# A nanobody against a cyclic-phosphate processing Receiver domain-containing protein

The target is a cyclic-phosphate processing Receiver domain-containing protein: MYLILNLLEVFMFLWLDDNRKPPEYVISTGKTYWAHDRDTFMKCINNHMKEIKEVSLDNDLGIKDFEGKDAFLIIEALLYSNNLNNLKTIYIHSHNSSAVDYMYSAKDSFKDKYNVDVILRRY

The starting nanobody, numbered sequentially along its chain: QLQLVESGGGLVQAGGSLRLSCTASGSPLVMGWFRQGPGKEREFVAYIVVDTGRTYYADSVKGRFTISRDNAKNTLYLQMNSLKSEDTAVYYCAAFYLDGGIFAFVWGKGTRVTVSS

The two are predicted to dock like this:
């Protein structure tokens, strides 16, 4: 059974927010990883790259040198370099209009180039 | 060891221009500039995704600053125009890498920019 379990894809929802826990609609998708800063985001990338299917980004993380838009740029670079191959959807749950405009402006390009949906979903 | 070396900082009059450079070792995936003004937190200035050329700027510098890269020299630039006193800061180069199977951020030591009136 262990070989069969290794062949089953265990997918993960990455939730990036500095103080709001993942809501029920995220937890109910299955395995959930809560990142609150650069270090926890980077640990998720390094330990769970192939498992990440969905990501949801807040922008304002309480620090000015790592925000949701920085995570979005990292994801973009990873997709271009043929990483995050199981990623299907990036949600944006931020209320910061400037950051949302930046991230969401990539919607058509991400769909065309990577078959990744970029979706606004505040809760 | 991955290293970022900034240069080009200095004293400039308000309304003036300055160009910062950052030479990177290795093959960064994303490069950017951050700054820390007196008594302030370090803050984002600009990013470039190396392979696509896609850029993003902080609102406070849009239209005045331009990030660019010379791929052959592995060198990042920040062209700063119409400088204001509030642009006075230590400017840090930063990069996102894959090194030895591990993705990481690397920071430079910084270069000081002082804008005088």
């Amino acid at each position: 059974m262990y070989l069969i379990l290794n062949l089953l894809e265990v997918f993960m929802f990455l939730w990036l927010d500095d103080n709001r826990k993942p809501p029920e609609y995220v937890i109910s998708t299955g395995k959930t990883y809560w990142a609150h800063d650069r270090d926890t985001f980077m640990k998720c990338i390094n330990n769970h790259m192939k498992e990440i299917k969905e990501v949801s980004l807040d922008n304002d993380l309480g620090i000015k040198d790592f925000e949701g838009k920085d995570a979005f740029l990292i994801i973009e670079a990873l997709l271009y370099s043929n990483n995050l191959n199981n990623l299907k959807t990036i949600y944006i749950h931020s209320h910061n209009s400037s950051a949302v405009d930046y991230m969401y402006s990539a919607k058509d390009s991400f769909k065309d180039k990577y078959n990744v949906d970029v979706i606004l979903r505040r809760y | 060891q991955l290293q970022l070396v900034e240069s080009g900082g200095g004293l400039v009059q308000a309304g003036g221009s300055l160009r910062l450079s950052c030479t990177a070792s290795g093959s960064p995936l994303v490069m950017g500039w951050f700054r820390q003004g007196p008594g302030k937190e370090r803050e984002f200035v600009a990013y470039i995704v190396v392979d696509t050329g896609r850029t993003y700027y902080a609102d406070s510098v849009k239209g005045r600053f331009t990030i660019s890269r010379d791929n052959a020299k592995n060198t990042l630039y920040l062209q700063m125009n119409s400088l204001k006193s509030e642009d006075t800061a230590v400017y840090y180069c930063a990069a996102f890498y894959l090194d030895g199977g591990i993705f990481a951020f690397v920071w430079g030591k910084g270069t000081r920019v002082t804008v005088s009136s």

All structures and effects on binding described here are computed predictions, and none has been measured.

## The contact with target Lys69 and Tyr102

The first design mutates binder tyrosine 56 to arginine, replacing a ring that rests against target Lys69 and Tyr102. Computed binding goes down sharply, and the starting nanobody remains the best design so far. The variant cannot be placed on the target with confidence, so its contacts are unknown. Plausibly, arginine gives up a flat packing surface while bringing a positive charge close to the target's lysine.

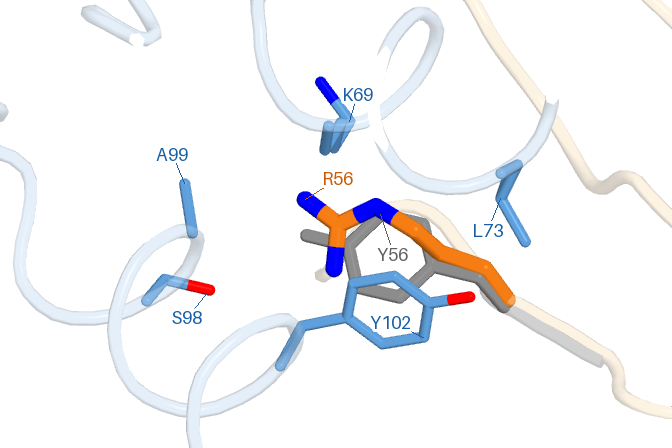
Tyrosine 56 to arginine, laid onto the earlier design's pose near target Lys69 and Tyr102, with the old side chain gray, the new one orange and target residues blue. The close-ups each come from a single predicted structure, whose polar contacts are dashed; the text follows the consensus of the predictions, so the two can differ.

## The helices bearing target Met42 and Glu76

Binder Phe103 lies against target Ile45, Met49 and Leu78, and its backbone forms a hydrogen bond with target Asn46. Mutating phenylalanine 103 to leucine is predicted to be highly advantageous, and this becomes the best design so far. Leucine keeps the hydrogen bond and now meets target Met42, Ile45 and Ile74, while binder Phe96 gains contact with target Arg38. The smaller, branched side chain probably fits between these helices more comfortably than a rigid ring.

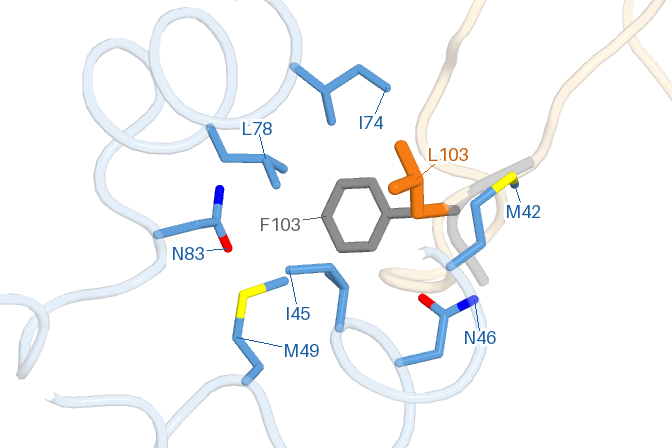
Phenylalanine 103 to leucine, among target Met42, Ile45, Asn46, Met49, Ile74 and Leu78.

The same exchange is made nearby, phenylalanine 105 to leucine, where the binder's ring touches target Arg38 and Met42. Computed binding holds about level, and the mutation is not kept. Leucine reaches the same partners, and binder Arg42 gains a salt bridge with target Asp65. A medium-sized hydrophobic side chain seems sufficient here.

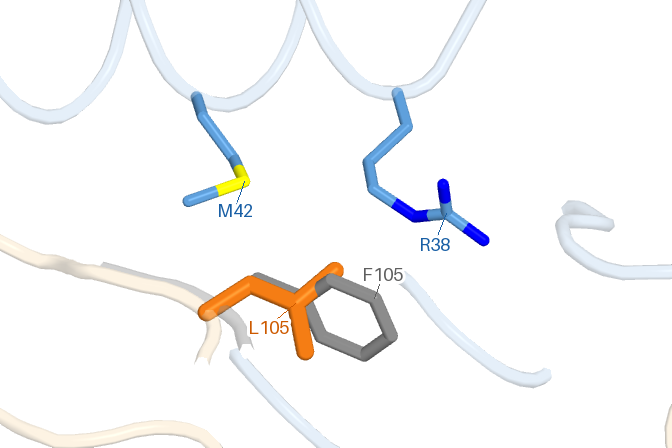
Phenylalanine 105 to leucine, beside target Arg38 and Met42.

The next design changes binder arginine 54 to tyrosine. The arginine lies along target Glu76 and Tyr102, making a salt bridge to the former and hydrogen bonds to the latter. The mutation is predicted to be harmful and is set aside. Tyrosine touches target Leu73 and Tyr102 but makes none of those polar links, and binder Leu103 loses contact with target Ile74. Packing alone apparently cannot replace a well-placed positive charge.

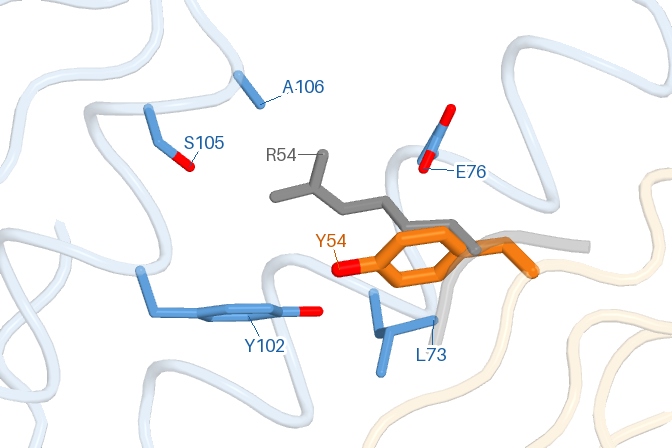
Arginine 54 to tyrosine, with target Leu73, Glu76 and Tyr102.

Binder Phe96 spans target Arg38, Met42 and Ile74. With phenylalanine 96 to methionine, computed binding goes down, so the ring stays. Methionine still touches target Met42 and Ile74 but misses Arg38, although binder Leu103 picks up target Leu78. A slim, flexible chain probably covers this patch less well, and its neighbors do not make up the difference.

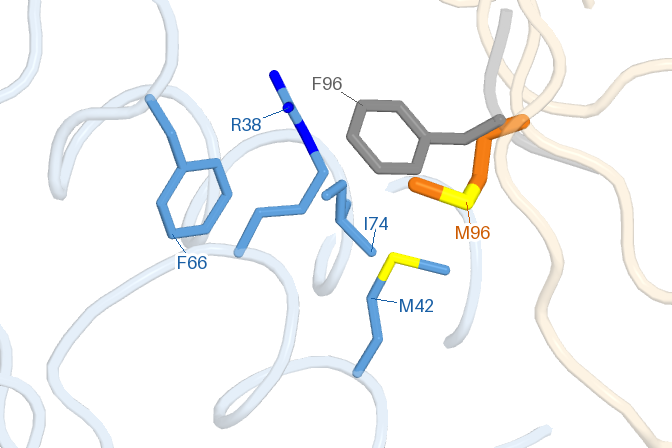
Phenylalanine 96 to methionine, near target Arg38, Met42 and Ile74.

Another design pairs phenylalanine 96 to leucine with leucine 103 to valine. Both original binder residues touch target Met42 and Ile74, with the phenylalanine also reaching Arg38 and the leucine Ile45. The pair is predicted to be severely damaging and is dropped. Binder Leu96 retains only target Ile74, which Val103 no longer reaches, and binder Phe105 shifts from target Met42 to Ile74. Shrinking adjacent side chains may leave the hydrophobic cluster underfilled, though the effect cannot be assigned to either mutation.

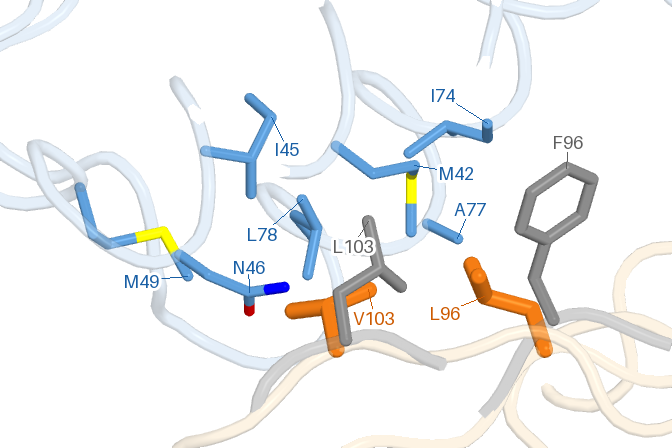
Phenylalanine 96 to leucine and leucine 103 to valine, with target Met42, Ile45, Asn46 and Ile74.

## Along target Asp70 to Ser81, and beside Asn46

Binder Leu29 only grazes target Ala77, Leu78 and Ser81. Changing leucine 29 to threonine is predicted to be harmful, and leucine is retained. Threonine keeps just a faint contact with target Ala77, while binder Thr52 gains a hydrogen bond to target Glu76. Such small changes do not readily explain the result; the leucine may help to shape its own loop.

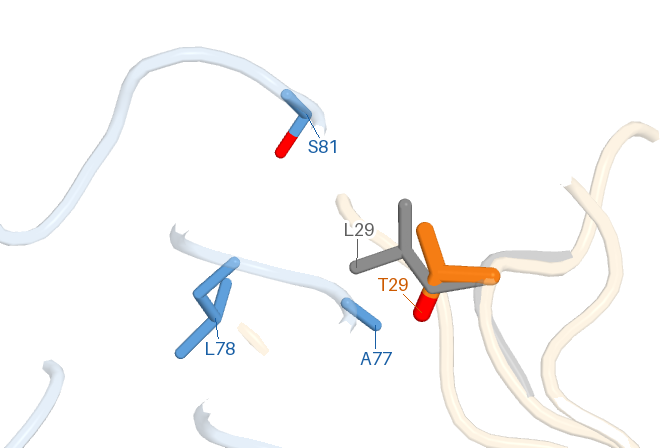
Leucine 29 to threonine, near target Ala77, Leu78 and Ser81.

Mutating tyrosine 47 to phenylalanine removes the hydroxyl from a binder ring that sits against target Asp70 and Leu73. This is predicted to be harmless, but it brings no gain and is not carried forward. Phenylalanine has the same partners, which suggests that the hydroxyl contributes little.

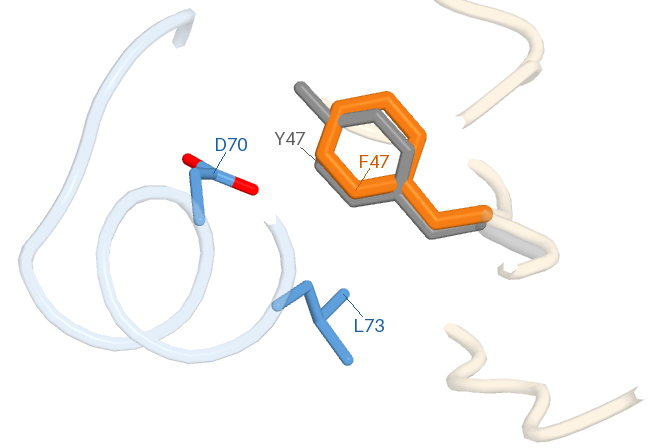
Tyrosine 47 to phenylalanine, against target Asp70 and Leu73.

The following design combines isoleucine 102 to glutamine and alanine 104 to valine, at binder positions that brush target Asn46 and Met42, respectively. Computed binding is essentially unchanged, and neither mutation is kept. Glutamine settles more closely against target Asn46, while valine remains at the fringe of Met42. These side chains seem peripheral, even though they flank the closely fitted binder Leu103.

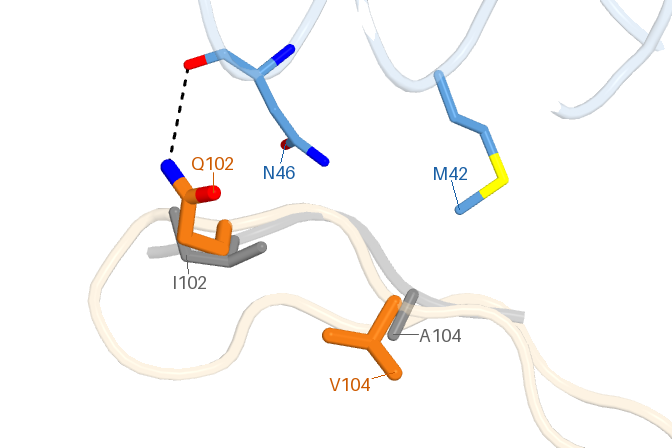
Isoleucine 102 to glutamine and alanine 104 to valine, with target Met42 and Asn46.

Binder Val49 nestles against target Leu73 and Ala77. On mutation of valine 49 to lysine, computed binding goes down steeply, so valine stays. Lysine keeps target Ala77 but loses Leu73, and binder Arg54 no longer packs against target Tyr102. The likely cost is that of holding a long, charged side chain on a nonpolar surface without a salt bridge to compensate.

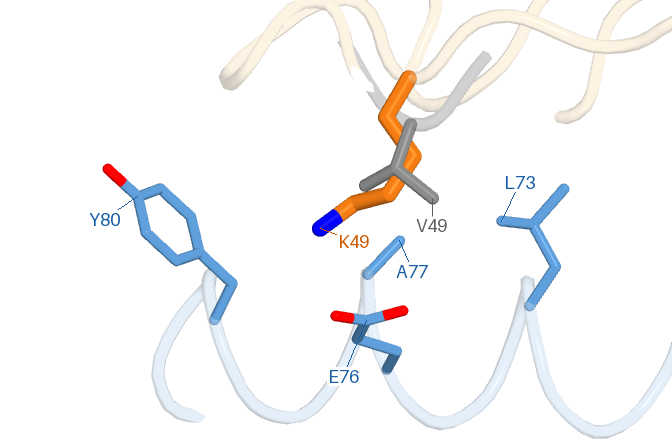
Valine 49 to lysine, among target Leu73, Glu76, Ala77 and Tyr80.

Next come tyrosine 47 to methionine and aspartate 51 to glycine together. The binder's tyrosine contacts target Asp70 and Leu73, and its aspartate leans on target Tyr80. Computed binding goes up, making this the best design so far. Methionine keeps the tyrosine's partners, and the glycine backbone forms a hydrogen bond with target Tyr80. Binder Thr52 and Arg54 also gain packing against target Glu76 and Leu73, respectively. Glycine may let the loop approach the helix, and methionine may adapt better to its surface, but neither mutation is tested alone.

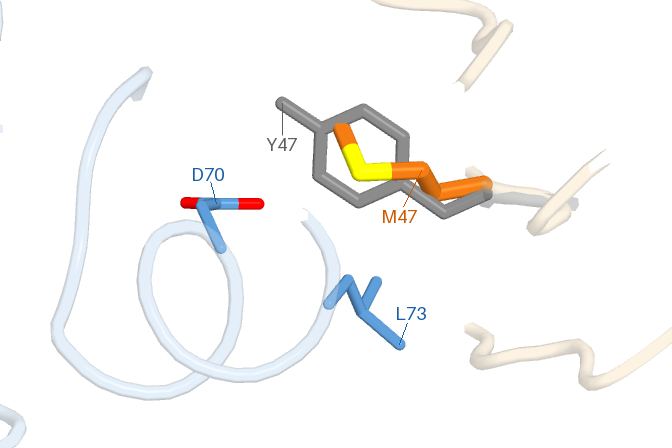
Tyrosine 47 to methionine, beside target Asp70 and Leu73.

## The patch around target Met42, Ile45 and Ile74

Phenylalanine 96 to leucine and leucine 103 to valine are now combined in this new background. Here binder Phe96 touches target Arg38, Met42 and Ile74, and binder Leu103 touches target Met42 and Ile45. The combination is predicted to be damaging and is not adopted. Valine adds target Leu78, but binder Leu96 again reaches only target Ile74, and binder Phe105 loses target Met42. Binder Arg42 gains a salt bridge to target Asp65 while coming close to the like-charged target Arg38. Thinner coverage of the patch is again a plausible cause.

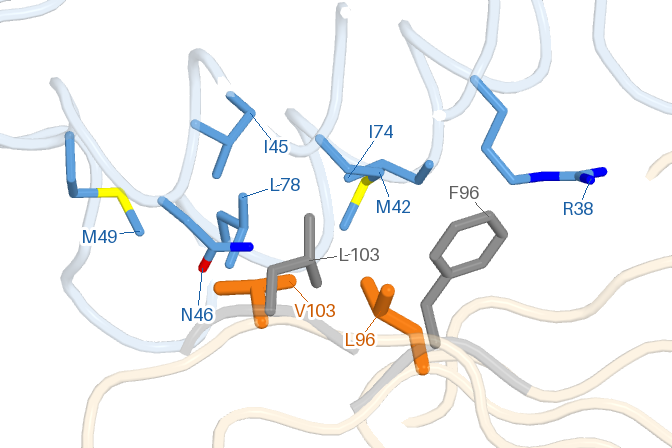
Phenylalanine 96 to leucine and leucine 103 to valine, with target Arg38, Met42, Ile45, Ile74 and Leu78.

Leucine 103 to asparagine puts a polar group of similar size where the binder meets target Met42 and Ile45 and bonds through its backbone to Asn46. The mutation is predicted to be very harmful, and leucine remains. Asparagine makes no lasting contact with the target, while binder Phe96 loses target Arg38 and binder Phe105 loses target Met42. An amide presumably gains too little from this oily surface to shed its water, loosening the surrounding cluster.

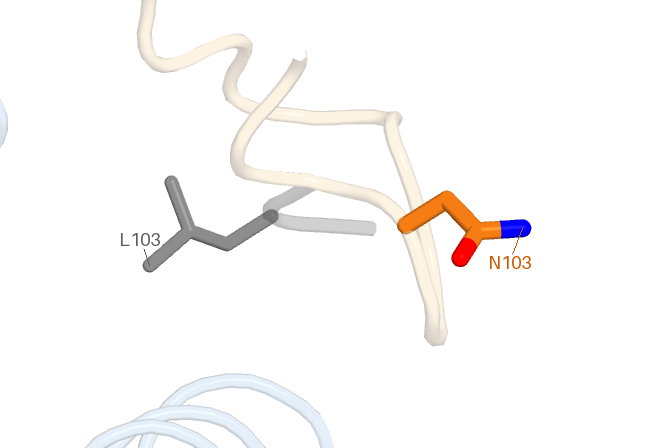
Leucine 103 to asparagine, with the earlier binder laid onto the new pose and no target residue drawn.

A further design makes phenylalanine 96 to valine and phenylalanine 105 to tyrosine. Both binder rings lie against target Arg38 and Met42, and the first also reaches Ile74. The pair is predicted to be tolerated, leaving the best design so far in place. Valine touches only target Ile74, but tyrosine covers Arg38, Met42 and Ile74, and binder Arg42 gains a salt bridge with target Asp65. The tyrosine may supply coverage that valine gives up, although the paired mutations cannot establish this.

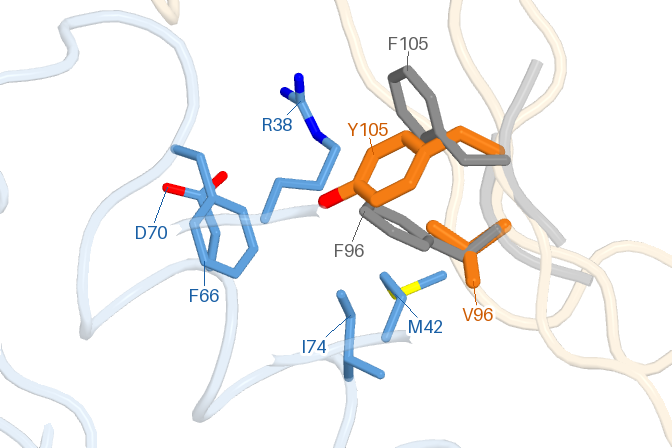
Phenylalanine 96 to valine and phenylalanine 105 to tyrosine, near target Arg38, Met42 and Ile74.

## The rim near target Tyr80 and Asn83

Binder Leu98 skims target Leu78, Ser81 and Asn83. With leucine 98 to methionine, computed binding scarcely moves, and the mutation is left out. Methionine makes similarly light contact with target Met49, Leu78 and Asn83. One nonpolar chain appears to serve as well as the other at this loose edge.

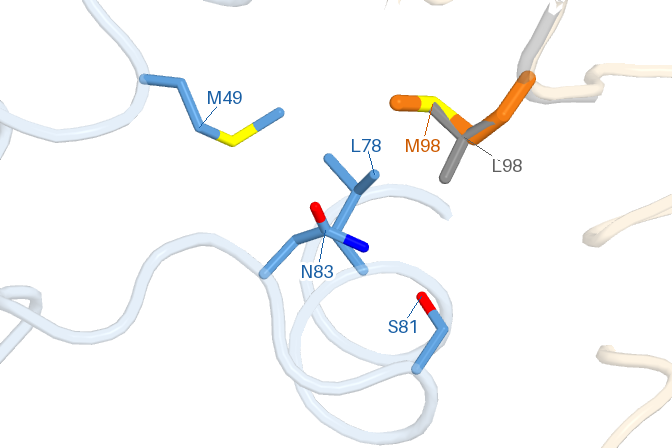
Leucine 98 to methionine, with target Met49, Leu78, Ser81 and Asn83.

Glycine 51 to serine is then paired with threonine 52 to glutamine. The binder's glycine bonds through its backbone to target Tyr80, while its threonine touches that ring and forms a hydrogen bond with target Glu76. Computed binding goes down, so both residues stay as they are. The new side chains rest against target Tyr80 and glutamine bonds to target Tyr114, but the earlier hydrogen bonds disappear. Larger residues may hold this turn away from its favored position.

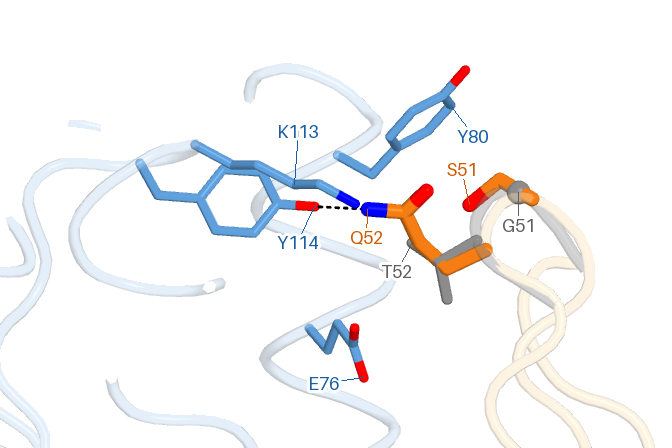
Glycine 51 to serine and threonine 52 to glutamine, near target Glu76, Tyr80 and Tyr114.

Leucine 98 to histidine replaces the binder side chain that lightly touches target Leu78, Ser81 and Asn83. It is predicted to be damaging and is not kept. Yet histidine presses against target Met49, Leu78 and Asn83 and forms a hydrogen bond with the last, so the contacts do not explain the loss. Partly burying a polar ring beside nonpolar residues may cost more than the bond returns.

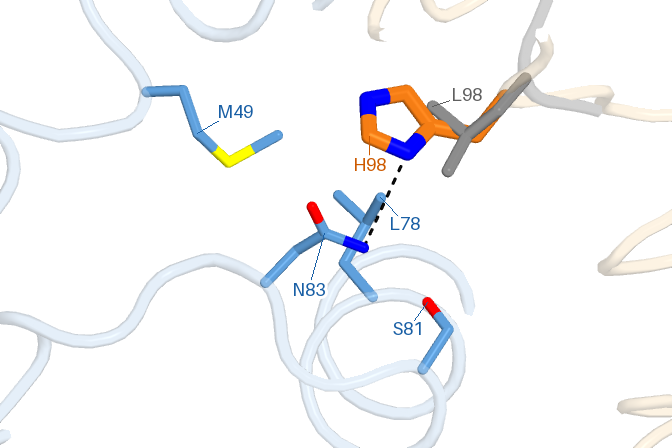
Leucine 98 to histidine, among target Met49, Leu78, Ser81 and Asn83.

## The surface beside target Arg38

Phenylalanine 96 to tyrosine adds a hydroxyl to the binder ring lying across target Arg38, Met42 and Ile74. The mutation is predicted to be helpful and is kept. Tyrosine preserves all of that packing and adds a hydrogen bond to target Arg38. It probably suits a site where nonpolar surface borders a charged group, offering a ring to one and an oxygen to the other.

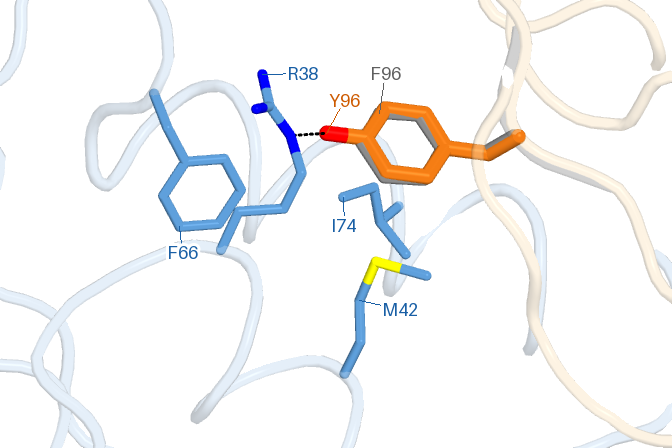
Phenylalanine 96 to tyrosine, with target Arg38, Met42, Phe66 and Ile74.

## The whole interface

The best design overall carries tyrosine 47 to methionine, aspartate 51 to glycine, phenylalanine 96 to tyrosine and phenylalanine 103 to leucine. Its computed binding is far above that of the starting nanobody, and its interface is predicted with confidence.

Its sequence is: QLQLVESGGGLVQAGGSLRLSCTASGSPLVMGWFRQGPGKEREFVAMIVVGTGRTYYADSVKGRFTISRDNAKNTLYLQMNSLKSEDTAVYYCAAYYLDGGILAFVWGKGTRVTVSS

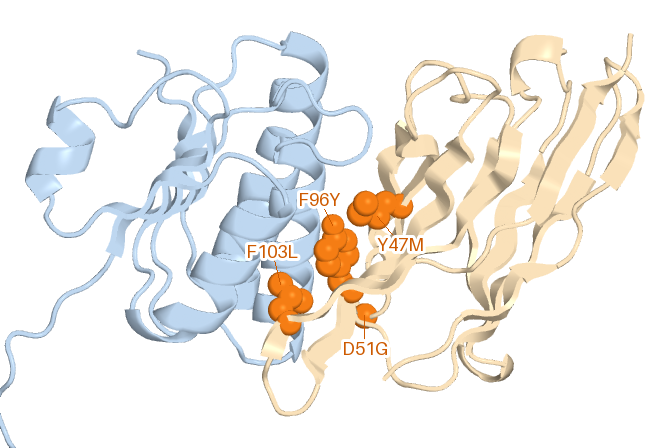
The whole final complex, with the target pale blue, the binder pale orange and the side chains that differ from the start shown as orange spheres.

The predictions favor a binder that fills the nonpolar patch around target Met42, Ile45 and Ile74. Leucine is preferred at binder position 103, with its backbone bonded to target Asn46, and tyrosine at 96, where it also bonds to target Arg38. Binder position 105 accepts leucine as well as a ring, and positions 102 and 104 allow some variation.

Along target Lys69 to Tyr80, the favored binder has methionine at 47 together with glycine at 51, a compact nonpolar residue at 49 and threonine at 52. Binder Arg54 pairs with target Glu76, and binder Tyr56 covers target Lys69 and Tyr102. The modelled interface also includes a backbone hydrogen bond from binder Phe44 to target Lys64 and a salt bridge from binder Arg42 to target Asp65, neither probed by mutation.

On the binder, the predictions argue against positive charge at 49 or 56, loss of the arginine at 54, polar replacements for the leucines at 29, 98 and 103, enlarging 51 and 52 together, and shrinking 96 and 103 together. They favor a new hydrogen bond when it leaves the existing polar links and nonpolar packing intact.